# Fitting an antibody to the loops of PaaI

How do you grip a surface where two aspartates sit beside exposed backbone and small hydrophobic patches? Water already satisfies the polar groups, so a binder has to repay whatever it displaces. That was the problem posed by a site, made mostly of loops, on the acyl-coenzyme A thioesterase PaaI from Pelotomaculum.

Here was the target: MPDMEKIKEKISTDPFASMLGVRFDELGEGYVKLSMQVRDDMLNFNGSMHGGVIFSFADIAFSAASNSHGTVAVALHADITYLKAVPPGSTLIATGVEKNRTRRTGLYSINIDDADGNHIAVFQGVVYRMDQPLF

And here was the starting antibody Fv: VH: EVQLQQSGPELVKPGASVKISCKASGYTFTLYAMNWVKQSHGKNLEWIGLIYVKWDLTRYNQKFKGKATLTVDKSSRTAYMELLSLTSEDSAVYYCARVDYAKLASDVWGAGTTVTVSS VL: DIQMTQTTSSLSASLGDRVTISCRASQDVGNYLHWYQQKPDGTVNLLIFYAKNLHSGVPSRFSGSGSGTDYSLTISNLEQEDIATYFCQQTYNYPRTFGGGTKLEIK

All the structures and binding effects that follow were computed, and none was measured at the bench. H: and L: mark the binder's heavy and light chains, target residues carry no prefix, and numbering runs sequentially along each chain. Each mutant was made from the best design up to that point, the parent sequence.

## 1. L:R96F

L:R96F was worth a look, because it impaired predicted binding. The arginine had formed a salt bridge with D40, and with phenylalanine the binder could not be placed reliably. The carboxylate probably missed its positive partner.

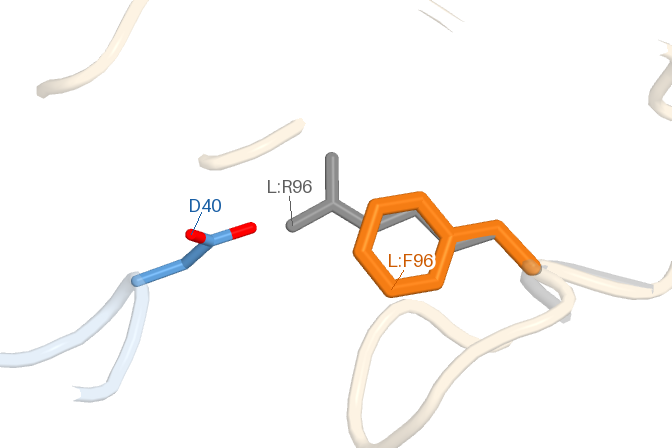
L:R96F is shown beside target D40, with the old side chain gray, the new one orange and the target blue. Here and below, any dashes link polar atoms that lie close in one sampled model; the text follows the consensus of the predictions, so the two can differ.

## 2. H:L31M and H:W55Y

Given H:L31M and H:W55Y, predicted binding dropped sharply. H:L31 had rested against N46, while H:W55 had hydrogen-bonded to the G47 backbone and covered S48, A85, V86 and P87. No dependable complex emerged, and this mutant alone could not divide the blame.

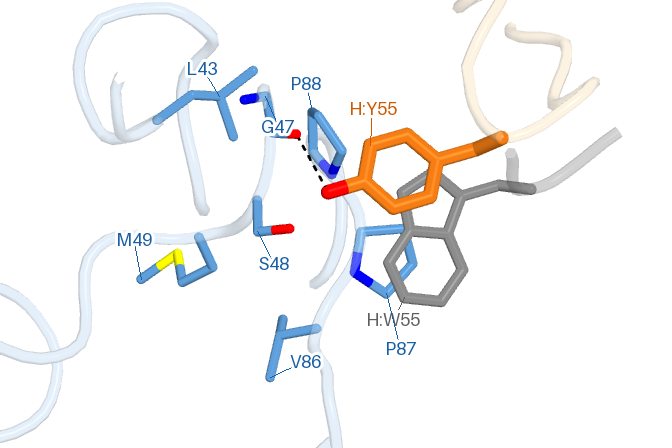
H:W55Y is shown near target G47, S48, V86 and P87.

## 3. H:W55F

In the H:W55F mutant, the modelled hold on the target was far weaker. The binding geometry was uncertain, but here tryptophan had been replaced on its own. Phenylalanine kept an aromatic ring, so I inferred that the site needed more: the indole's breadth, its NH for the G47 backbone, or both.

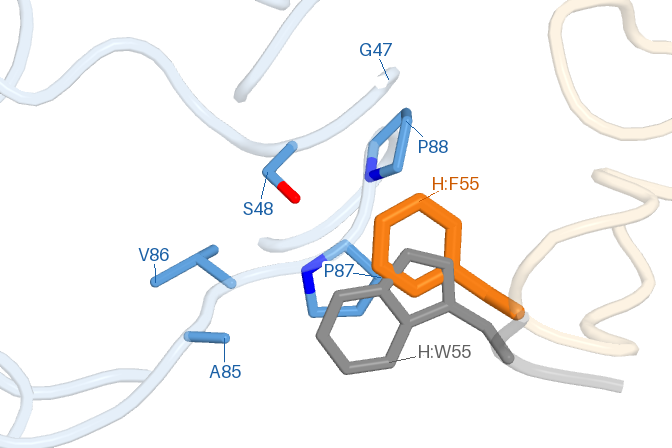
H:W55F is shown with target G47, S48 and A85 through P88.

## 4. H:Y52L, H:K54F and H:Y101N

With H:Y52L, H:K54F and H:Y101N, expected binding was far weaker than that of the parent sequence. H:Y52 had hydrogen-bonded to D40 and touched P88, H:K54 had hydrogen-bonded to S48, and H:Y101 had lain against L43, N46 and G47. With so much changed and no trustworthy structure, I could not single out a cause.

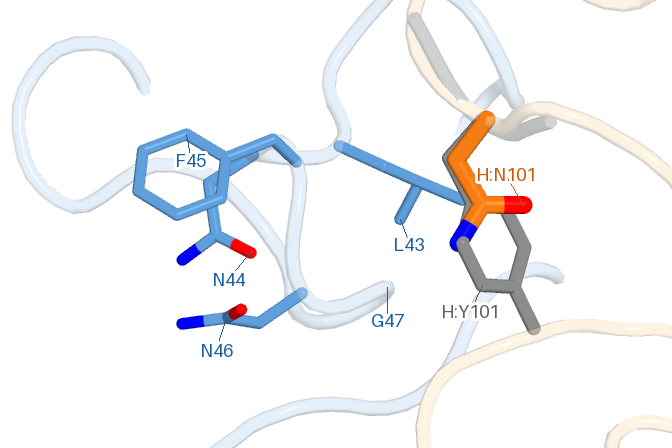
H:Y101N is overlaid on the earlier pose, beside target L43 through G47.

## 5. H:W55K and L:Y94N

Next came H:W55K and L:Y94N, and the predicted outcome was a steep decline. The binder found no convincing position. Losing the indole beside G47 may have been enough, judging from H:W55F, although the tyrosine that hydrogen-bonded to D40 was gone too.

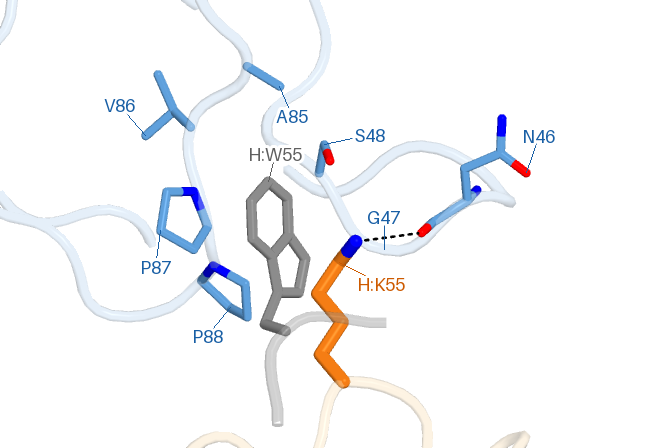
H:W55K is shown with target N46 through S48 and A85 through P88.

## 6. H:Y52W

H:Y52W deserved attention, because it weakened computed binding. Tryptophan still touched D40 and P88 and also reached L43, but the hydrogen bond to D40 disappeared. Elsewhere, H:K54 gained a hydrogen bond to the N46 backbone, and L:Y94 settled against D40. Extra contact was evidently not enough, perhaps because the larger ring fitted awkwardly beside the carboxylate.

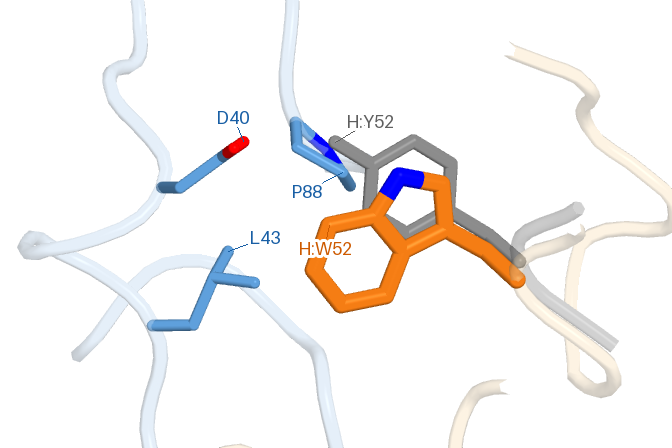
H:Y52W is shown with target D40, L43 and P88.

## 7. H:L104M

Given H:L104M, predicted binding rose, and this mutant became the parent sequence. Methionine lay against D40 and D41 just as leucine had, while H:Y101 gained contact with F45. An unbranched, flexible side chain may have let the heavy chain's third binding loop sit more comfortably.

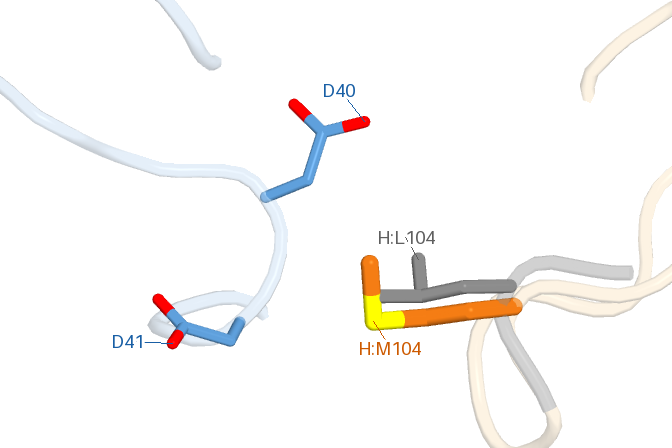
H:L104M is shown with target D40 and D41.

## 8. H:L31N, H:Y52F and H:A102M

In the mutant carrying H:L31N, H:Y52F and H:A102M, the modelled hold was stronger, and all three were carried forward. Where H:A102 had only grazed F45, methionine lay against both N44 and F45. H:N31 stayed against N46, and H:F52 kept P88 but let go of D40. Meanwhile, H:K54 moved its hydrogen bond from S48 to the N46 backbone, and H:Y101 lost contact with F45.

Methionine's longer reach was an attractive explanation, but no mutant isolated it. Notice that the hydrogen bond from H:Y52 was dispensable, at least in this company.

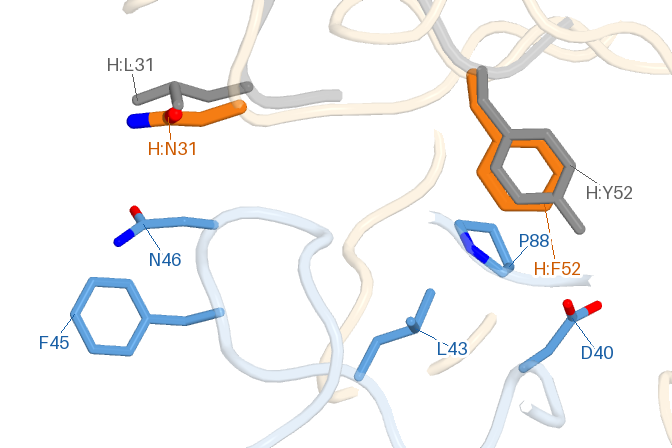
H:Y52F and H:L31N are shown with target D40, L43, F45, N46 and P88.

## 9. L:N93D

For L:N93D, expected binding was far weaker than that of the parent sequence. The asparagine had no persistent target contact and the mutant's placement was uncertain, so contacts did not explain this. One possibility was repulsion between the added negative charge and the site's aspartates.

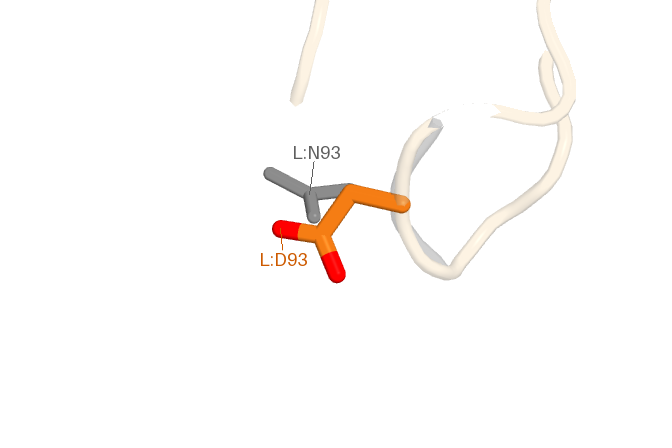
L:N93D is overlaid on the earlier pose, with no target residue close enough to draw.

## 10. H:Y101F and L:R96K

The binder then received H:Y101F and L:R96K, and predicted binding declined. Phenylalanine still lay against L43, N46 and G47, and lysine still formed the salt bridge with D40. The unchanged contacts left open whether the missing hydroxyl, the shorter cation or their combination was responsible.

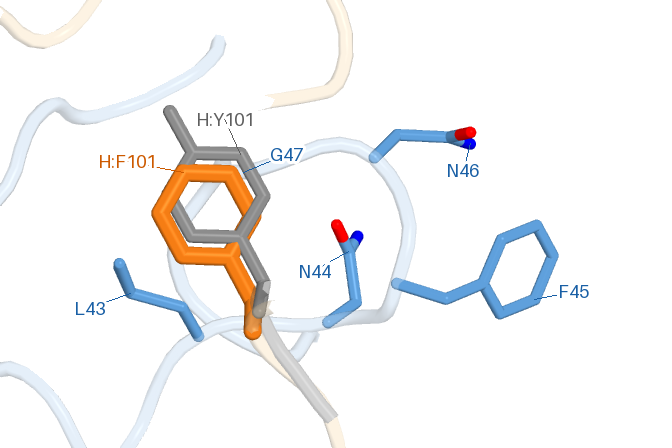
H:Y101F is shown with target L43 through G47.

## 11. H:K54H, H:L57G and L:Y32F

H:K54H, H:L57G and L:Y32F were worth a look, because together they severely impaired predicted binding. The lysine had hydrogen-bonded to the N46 backbone, the leucine had touched P88, and the tyrosine had hydrogen-bonded to D41. No reliable arrangement emerged, and disturbing any of those contacts could have contributed.

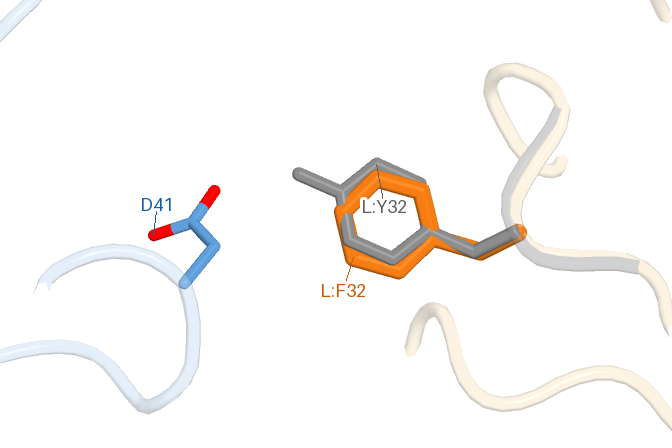
L:Y32F is overlaid on the earlier pose, beside target D41.

## 12. H:L57W, L:Y32F and L:Y94W

Given H:L57W, L:Y32F and L:Y94W, computed binding fell steeply, and the complex was poorly defined. The light-chain replacements removed the hydroxyls available to D41 and D40, while H:W57 added bulk where leucine had met P88. Lost hydrogen bonds and crowding were both plausible causes.

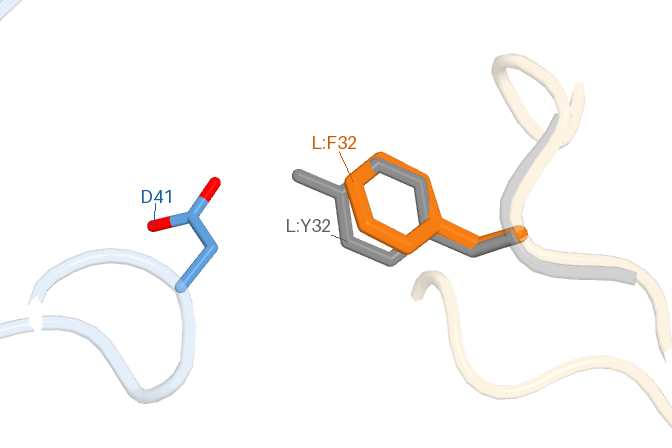
This mutant's L:Y32F is overlaid on the earlier pose, next to target D41.

## 13. L:K52S

In the L:K52S mutant, the predicted hold was far weaker. This lysine had made no lasting contact with the target, and the mutant gave no clear structure, so contacts offered no answer. Like L:N93D, however, the replacement made the binder less positive, which suggested a longer-range electrostatic effect.

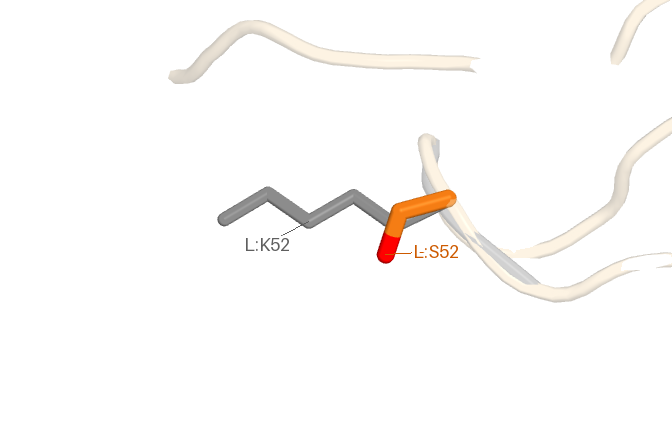
L:K52S is overlaid on the earlier pose, with no target residue near enough to appear.

## 14. H:F52L, H:Y101I and L:Y32H

With H:F52L, H:Y101I and L:Y32H, expected binding fell far below that of the parent sequence. H:F52 had met P88, H:Y101 had covered L43, N46 and G47, and L:Y32 had hydrogen-bonded to D41. The smaller side chains may have fallen short of those partners, but the model was too uncertain to show it.

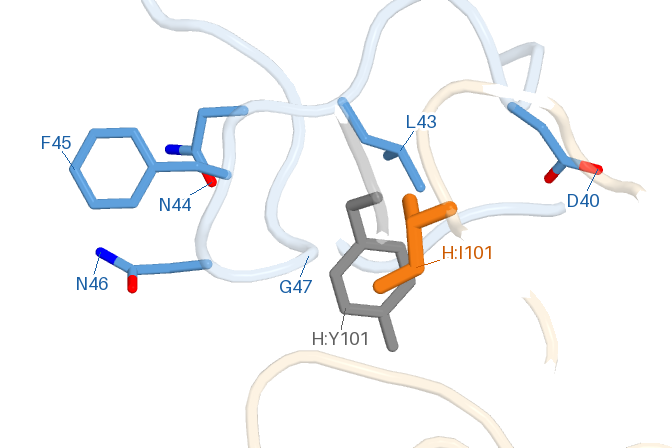
H:Y101I is shown with target D40 and L43 through G47.

## 15. L:Y92K and L:R96K

The replacements here were L:Y92K and L:R96K. The predicted outcome was an improvement, and both were kept. L:K96 preserved the salt bridge with D40, while neither L:Y92 nor L:K92 touched the target consistently, so direct contacts did not explain the gain. Added positive charge may have helped. Since L:R96K had also appeared in a weaker mutant and was never tried alone, its own effect remained unknown.

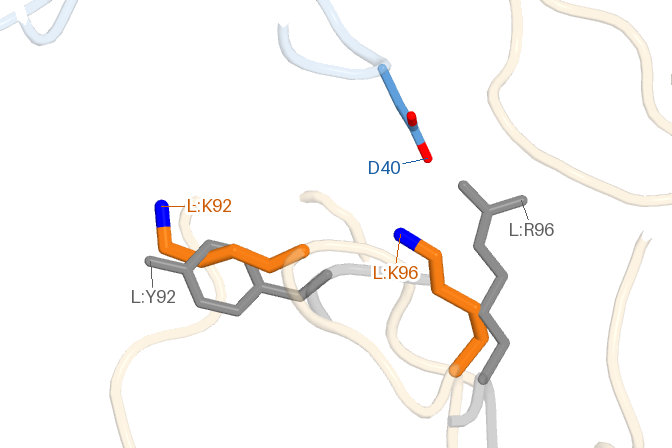
L:R96K and L:Y92K are shown with target D40.

## What the predictions favored

The best design carried H:L31N, H:Y52F, H:A102M, H:L104M, L:Y92K and L:R96K. Its predicted binding was far better than the starting antibody's, and its interface was modelled with confidence.

Here was its sequence: VH: EVQLQQSGPELVKPGASVKISCKASGYTFTNYAMNWVKQSHGKNLEWIGLIFVKWDLTRYNQKFKGKATLTVDKSSRTAYMELLSLTSEDSAVYYCARVDYMKMASDVWGAGTTVTVSS VL: DIQMTQTTSSLSASLGDRVTISCRASQDVGNYLHWYQQKPDGTVNLLIFYAKNLHSGVPSRFSGSGSGTDYSLTISNLEQEDIATYFCQQTKNYPKTFGGGTKLEIK

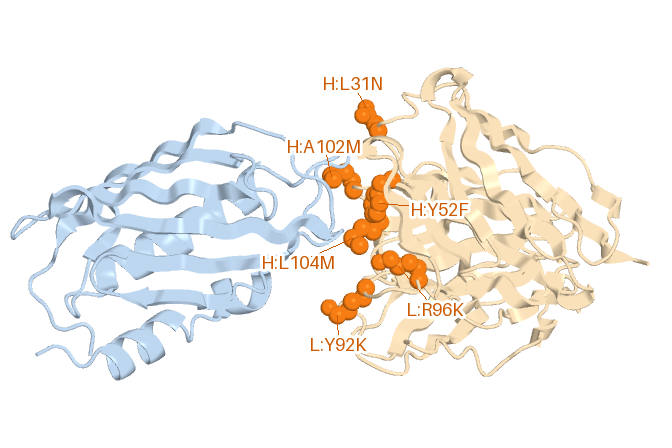
The final complex is shown with the target pale blue, the binder pale orange and the side chains that differ from the start as orange spheres.

So what did this target want? At the aspartates, the predictions favored a cation and hydrogen-bond donors: L:K96 (or arginine) and L:Y94 for D40, and L:Y32 for D41, with flexible H:M104 against both. Those tyrosines were only ever replaced in combinations, so their individual importance was less certain.

Along the uncharged loops, the clearest preference was for H:W55, whose indole reached the G47 backbone and covered S48 and A85 through P87. Around it, the favored design placed hydrophobic H:F52 and H:L57 on P88, aromatic H:Y101 across L43, N46 and G47, and long H:M102 on N44 and F45. Polar H:N31 and H:K54 both hydrogen-bonded to N46.

The predictions argued against shrinking H:W55, putting tryptophan at H:52, removing the charge at L:96, or stripping several interface rings or hydroxyls at once. They also disfavored making the light-chain loops less positive, even at positions with no steady hold on the target.